# Antibody Fv substitutions against a DUF596 domain-containing protein

The target is a DUF596 domain-containing protein from Gammaproteobacteria.

Target sequence: MLLCCRDSEEFKEIVEWSQGLAVDALWLSVCKTFSCEGYNDRKRIFLQVLAELILEGRVFLANGDRLKGDVVEQIAAFDSAWPAEQDTDEALFWITKDGVSWVPGGLVWVYKDGTEVWT

Starting Fv, with heavy chain (HC) and light chain (LC) each numbered sequentially: VH: QVQLPESGPRLVKPSETLSLTCSVSGESISNDDYSWTWIRQHPGKGLEWIGNIRSDGTTYYSPSLKTRLTISIDTSKNQFYLRLNSATAADTAVYYCARRSSDYDGRPGGYIGMDVWGQGTTVTVSS VL: DIVMTQSPLSLPVTPGEPASISCRSSQSEDSQSLVTFYDWYLQKPGQSPQLLIYLLSRRFSGVPDRFSGSGSGTYFTLKISRVEAEDVGVYYCMQVWKLTYTFGQGTKVEIK

Predicted complex (target, then binder):
Amino acid sequence: MLLCCRDSEEFKEIVEWSQGLAVDALWLSVCKTFSCEGYNDRKRIFLQVLAELILEGRVFLANGDRLKGDVVEQIAAFDSAWPAEQDTDEALFWITKDGVSWVPGGLVWVYKDGTEVWT
Amino acid sequence: QVQLPESGPRLVKPSETLSLTCSVSGESISNDDYSWTWIRQHPGKGLEWIGNIRSDGTTYYSPSLKTRLTISIDTSKNQFYLRLNSATAADTAVYYCARRSSDYDGRPGGYIGMDVWGQGTTVTVSS
Amino acid sequence: DIVMTQSPLSLPVTPGEPASISCRSSQSEDSQSLVTFYDWYLQKPGQSPQLLIYLLSRRFSGVPDRFSGSGSGTYFTLKISRVEAEDVGVYYCMQVWKLTYTFGQGTKVEIK
């Protein structure tokens, strides 16, 4: 899929549509680009895209402050916190159906001039 | 210059606890960009990951050793530790500590791998 | 449990010739293809291991450009374009997946 492949057309499309926006926009961009894939495949693709953005220095994760740990740990935190599909809210990605915020952190976009966009 | 000497008893009797210390010099163990790693190498064999620890005490353990394994850290001494309970002859190995680095060339949240290794210390578990 | 399988396990080489080492993960591409990280390490005779390649293909600082890494899915390759005598030792691939680090069994590179 997108393992270490930042040059794919799908990756470029996802970034173009979600750049500068919050984590839910990134999820929706993955879902739109891979609309024929199952939920678990779209989750996997989302985590791959997120990891690539972090590794390229285009994004970091923050919850008030920059999240601790490296990309291995931060992706594992997303995977561990990710609710079962039946417990997700279709309209509000970051909240379960029970109203519980689950994401480990939000996106901060980093641009070549050093500008940060906190979402 | 960062160095990671390992120390501890070279001979351990079966059923006793294997205990090692890694002393970090040349940098602070409290740096959030690093995690601290134990790896071992059995005689004539390859490398086996044991576990990692961060300065806040967060640990990750090899599933095969998890039930016997404790890794701990003392930031005031700039050291981290390996304890492996109920040692057997199968635990005979060279034990390495290593630094796993996540920040390279100013990129936040990166990954580099185990970029600094200790010299290794041989531990023999013998009855 | 993940197993990393290296091939060959022993690689006698002539200096100046190319060499190639492969590594395959037992991880299923369909069910377990969350983000996976791949490194290569070299252990020269009598020395501790040293990082050679990280993130599949990036050379660590000071590593000569005759070393290159590549791969896709669960299959990864380290290539040495022209082997030098100082390149002898045991090469290990490593995978990080779900916070678990798994080394291959090693490939011993030695001069014929």

All structures and outcomes here are computed predictions, untested by experiment.

## LC R58V

Carrying LC R58V, the binder is predicted to attach about as firmly as before. Valine removes a positive charge near target R6 but makes no lasting contact, suggesting that the repulsion costs little. The starting design remains the baseline.

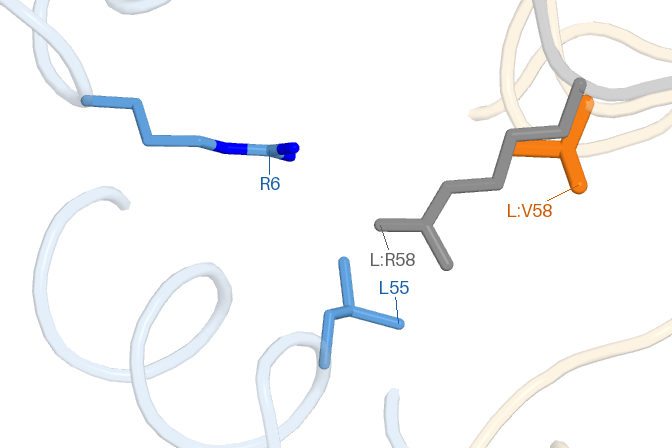
LC R58V with target R6 and L55; the old side chain is gray, the new one orange and target residues blue. Only one of the repeated predictions is pictured each time, with dashes for its possible hydrogen bonds; only those that persist from model to model count as bonds in the text.

## HC R107K

HC R107K is likely neutral for binding. Arginine hydrogen-bonds to the backbone of target L55 and rests against target E56, whereas lysine only grazes that stretch. Those arginine contacts appear dispensable, and the baseline is unchanged.

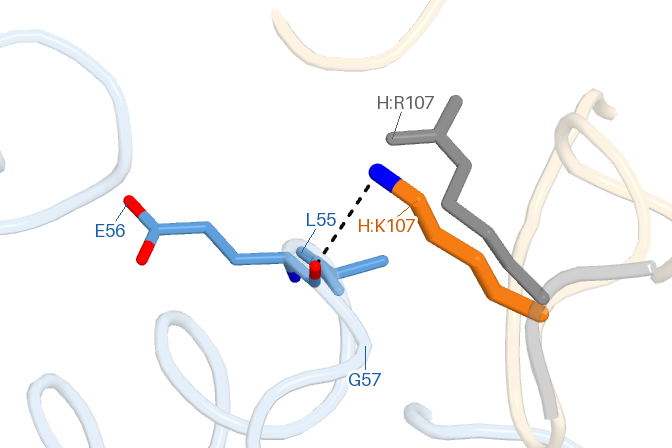
HC R107K with target L55, E56 and G57.

## LC S33D

Following LC S33D, the mutant is expected to bind about as strongly as the baseline. Serine has no stable contact, and aspartate merely brushes target K43, L47 and D79. Neighboring LC L34 trades target R44 for D79, apparently an even exchange. The substitution is not kept.

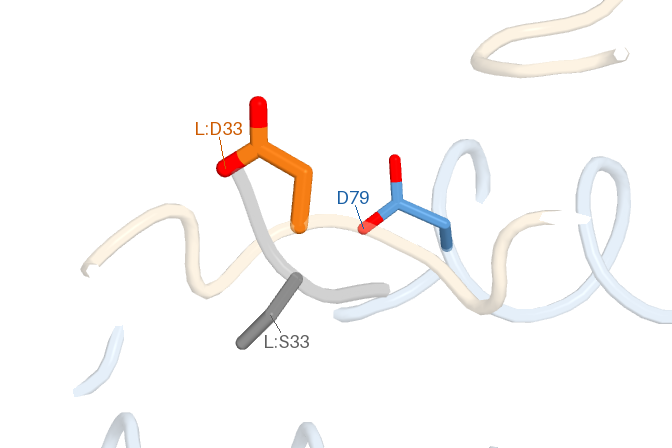
LC S33D with target D79, the old binder overlaid on the new pose.

## HC G113I with LC S31D, S33N and T36H

This combination lowers predicted affinity and is dropped. LC N33 skims target R44 and Q48, LC H36 loses threonine's faint contact with target L3, and the other two positions remain unengaged. HC I112 gains contacts with target D70, while HC S102 and Y60 lose packing against target D70 and E73, respectively. These mixed changes point to no single cause.

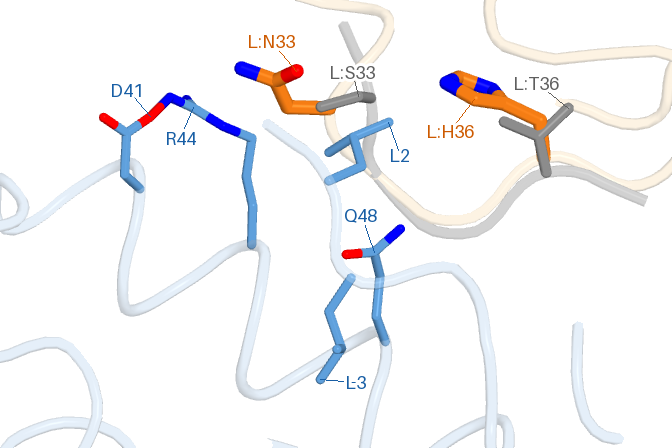
LC S33N and T36H with target L2, L3, D41, R44 and Q48.

## HC G109N

HC G109N makes the modelled interaction stronger. Asparagine preserves glycine's backbone-to-backbone hydrogen bond with target V71 and adds bonds to target R66 and the backbone of target G69. Its amide probably helps by reaching polar loop groups that glycine, lacking a side chain, leaves unused. This mutant becomes the baseline.

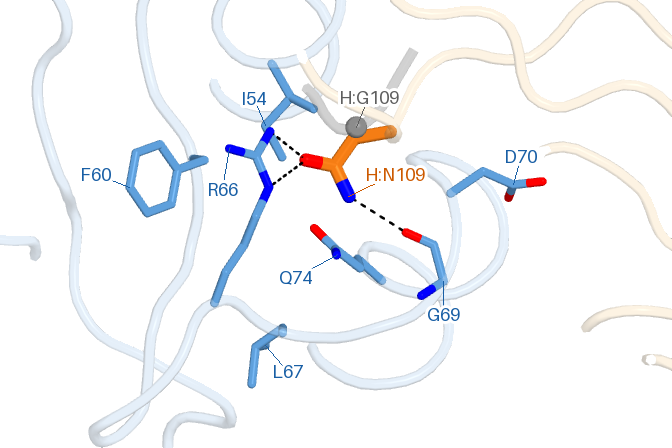
HC G109N with target R66, G69 and nearby residues.

## HC G110Q with LC L34G, T36D and V96I

With these four substitutions, the binder is predicted to hold the target more firmly. HC Q110 replaces glancing contacts with a hydrogen bond to the backbone of target I54 and packing against target L55. The larger LC I96 settles against target V72, which valine only grazes in the baseline. LC G34 gives up packing against target D79, and LC D36 makes no lasting contact.

A closer fit against the target's helices may explain the gain, though no substitution is isolated. All four enter the baseline.

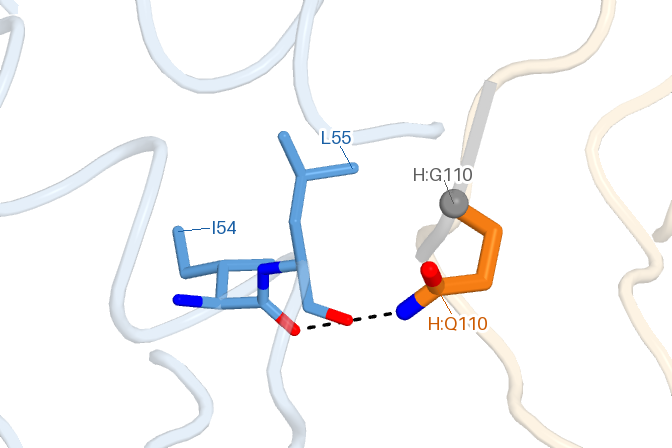
HC G110Q with target I54 and L55.

## HC Y60R and R100Y with LC S33E and F37Y

This set is likely very detrimental to binding and is discarded. HC R60 gains a salt bridge to target E73, but HC Y100 exchanges bridges to target D70 and E73 for a hydrogen bond and packing at D70. LC E33 leaves target N40 and K43 and lies near the like-charged target D79.

LC Y37 still meets target V72, while LC V35 loses target L47 and I75. Poorer charge matching and lost hydrophobic packing may both contribute.

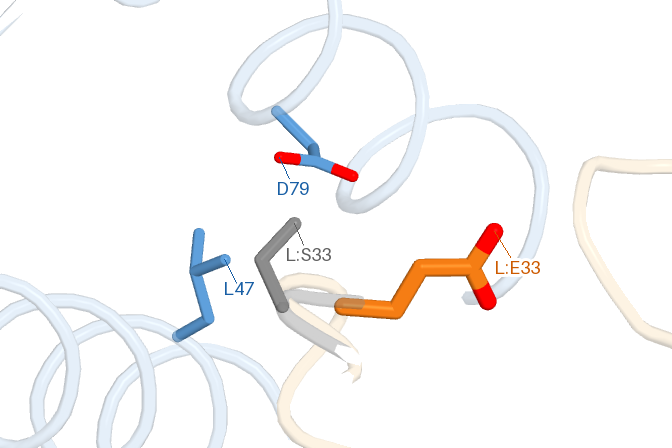
LC S33E with target L47 and D79, the old binder overlaid on the new pose.

## LC Y38I

After LC Y38I, computed binding is about as strong as before, so the baseline stands. Neither side chain engages the target steadily. Elsewhere, HC R100 loses its salt bridge to target E73 while retaining the one to D70, a hint that it does not need both.

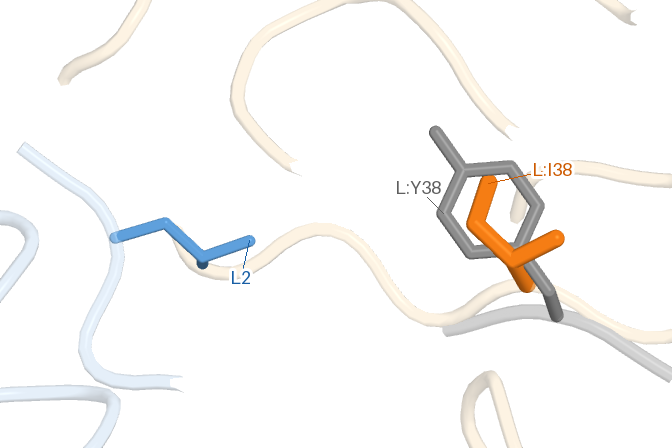
LC Y38I with target L2.

## HC N109M and Q110R with LC F37L and L99F

Predicted affinity falls sharply for this mutant, which is set aside. It cannot be placed reliably on the target, so its contacts are unknown. Methionine lacks the amide of HC N109, arginine adds charge where HC Q110 meets target L55, and both LC substitutions reshape side chains lying against target V72. Any of these could matter.

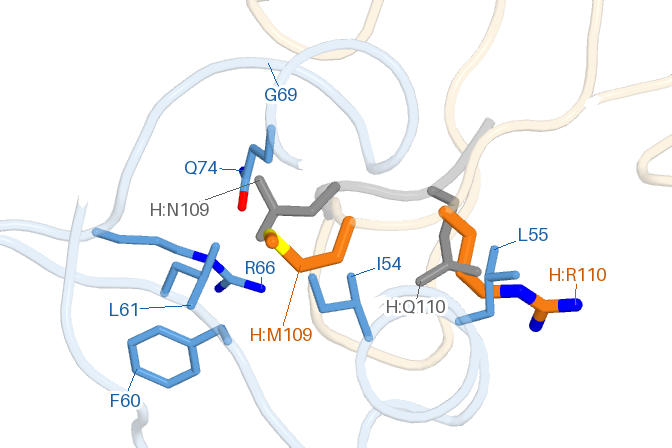
HC N109M and Q110R with target I54, L55, R66 and nearby residues.

## HC S102N, Q110M and Y111K with LC S33Q

Together these substitutions weaken the modelled interaction, and none is retained. HC M110 loses the hydrogen bond to target I54, and HC K111 loses tyrosine's packing against target D70 and V72. HC N102 stays against target D70, while LC Q33 makes only faint contacts. The pose shifts, and the lost ring and hydrogen bond are plausible but unseparated causes.

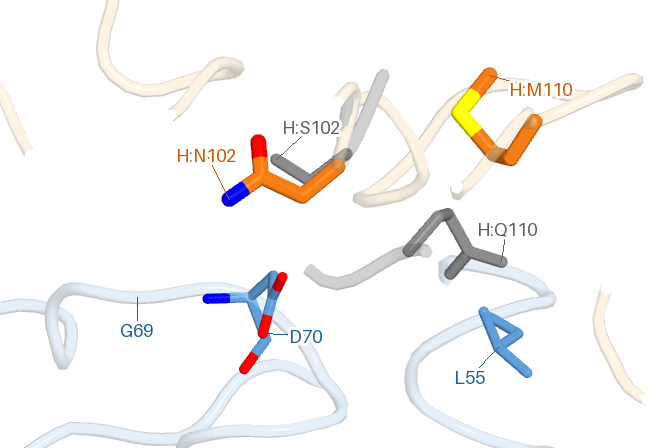
HC Q110M and S102N with target L55, G69 and D70, the old binder overlaid on the new pose.

## HC P108E with LC V35E, L55I and L99V

Carrying this set, the binder is expected to attach less firmly, so the baseline holds. In a shifted pose, LC E35 meets target A51 instead of L47, Q48 and I75, a largely hydrophobic patch that probably suits a carboxylate poorly. HC E108 scarcely reaches proline's partner, target R66. The shorter LC V99 loses target A76, while LC I55 preserves contact with target L55. The cost may be shared.

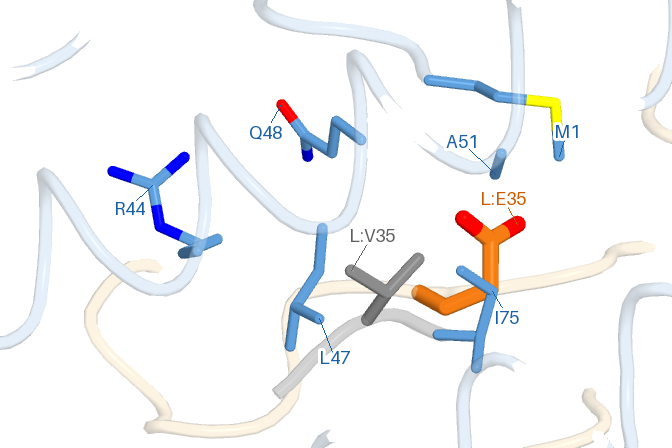
LC V35E with target L47, Q48, A51, I75 and nearby residues.

## HC Y60S

HC Y60S is likely neutral for binding and is not adopted. Tyrosine only brushes target E73 in this baseline, and serine makes no stable contact, so there seems little to lose.

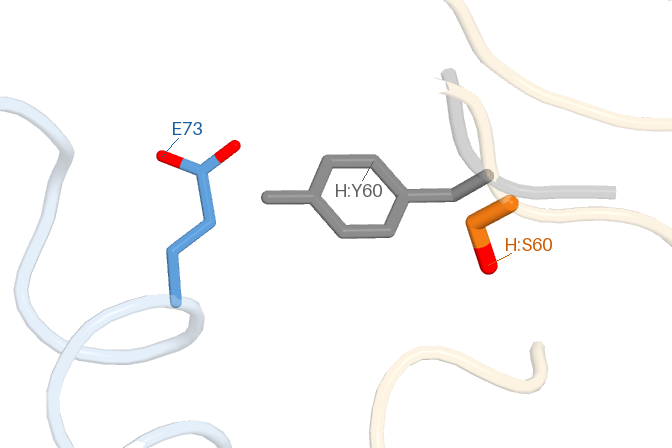
HC Y60S with target E73.

## HC Y60N

Following HC Y60N, predicted binding stays about level, leaving the baseline in place. Asparagine also gives up the faint contact with target E73, supporting the view that the ring is optional here.

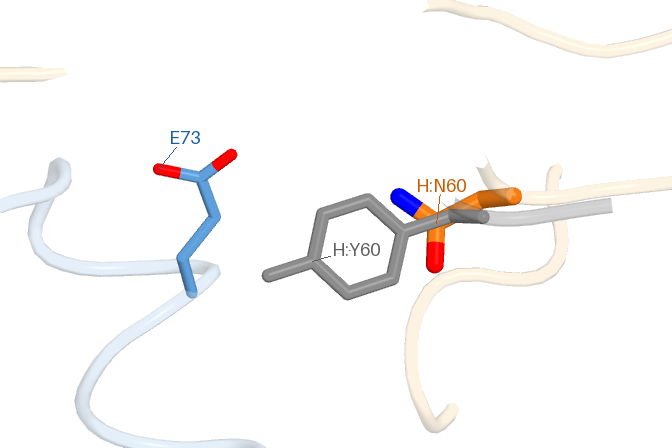
HC Y60N with target E73.

## HC N109P

Relative to the baseline, HC N109P strengthens the predicted interaction and is kept. Proline sacrifices hydrogen bonds to target R66, L67 and G69, but nestles against target I54 and D70 and retains the backbone bond with target V71. As the pose shifts, HC S102 hydrogen-bonds to target D70, HC Y104 meets target K68 and G69, and HC R100 releases target E73.

Proline may stiffen the HC loop in a favorable shape. It and asparagine seem to improve on glycine by different routes, one through fit and the other through polar bonds.

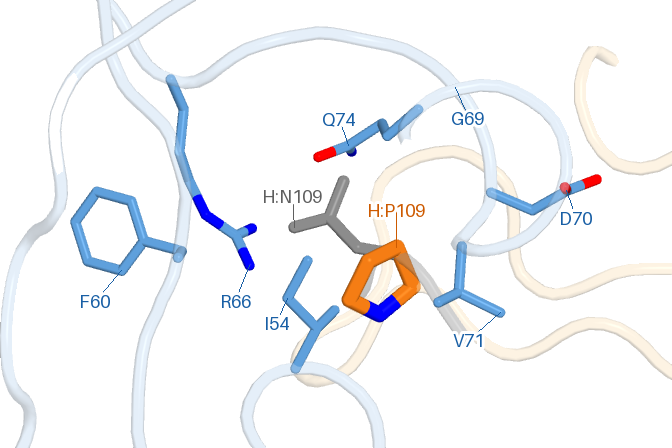
HC N109P with target I54, D70, V71 and nearby residues.

## HC G109P and G110Q with LC L34G, T36D and V96I

The best design carries these five substitutions and is predicted to bind far better than the starting Fv, with a confidently modelled interface.

Final sequence: VH: QVQLPESGPRLVKPSETLSLTCSVSGESISNDDYSWTWIRQHPGKGLEWIGNIRSDGTTYYSPSLKTRLTISIDTSKNQFYLRLNSATAADTAVYYCARRSSDYDGRPPQYIGMDVWGQGTTVTVSS VL: DIVMTQSPLSLPVTPGEPASISCRSSQSEDSQSGVDFYDWYLQKPGQSPQLLIYLLSRRFSGVPDRFSGSGSGTYFTLKISRVEAEDVGVYYCMQIWKLTYTFGQGTKVEIK

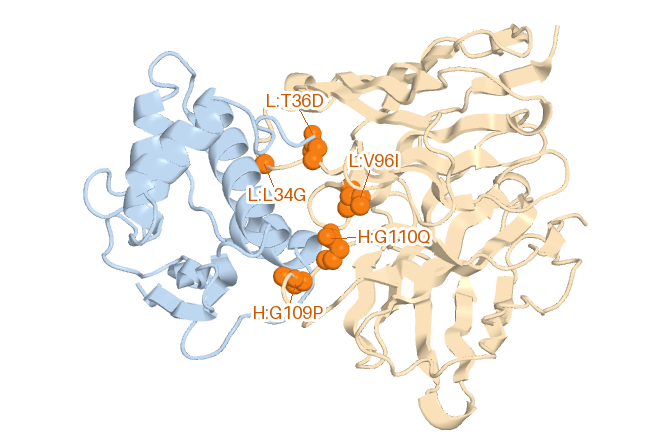
The final complex, with the target pale blue, the binder pale orange and side chains that differ from the start as orange spheres.

The predictions favor an HC CDR3 fitted closely to target R66 through V71. HC position 109 does best as proline, followed by asparagine, both retaining the backbone bond to target V71. Complementary charges surround it: HC R100 pairs with target D70, HC R54 with target E73, and HC D105 with target K68.

On the target's helices, the models favor hydrophobic side chains: LC V35 against target L47 and I75, LC L55 against target L55, and HC Y111, LC F37 and LC L99 around target V72. HC Q110 and the three LC substitutions are supported only as a group.

The single substitutions at HC 60 and 107 and at LC 33, 38 and 58 offer no predicted gain. The predictions argue against removing the HC R100 charge, putting a charge at LC 35 or disturbing the packing around target V72, although each warning rests on mutants with several substitutions.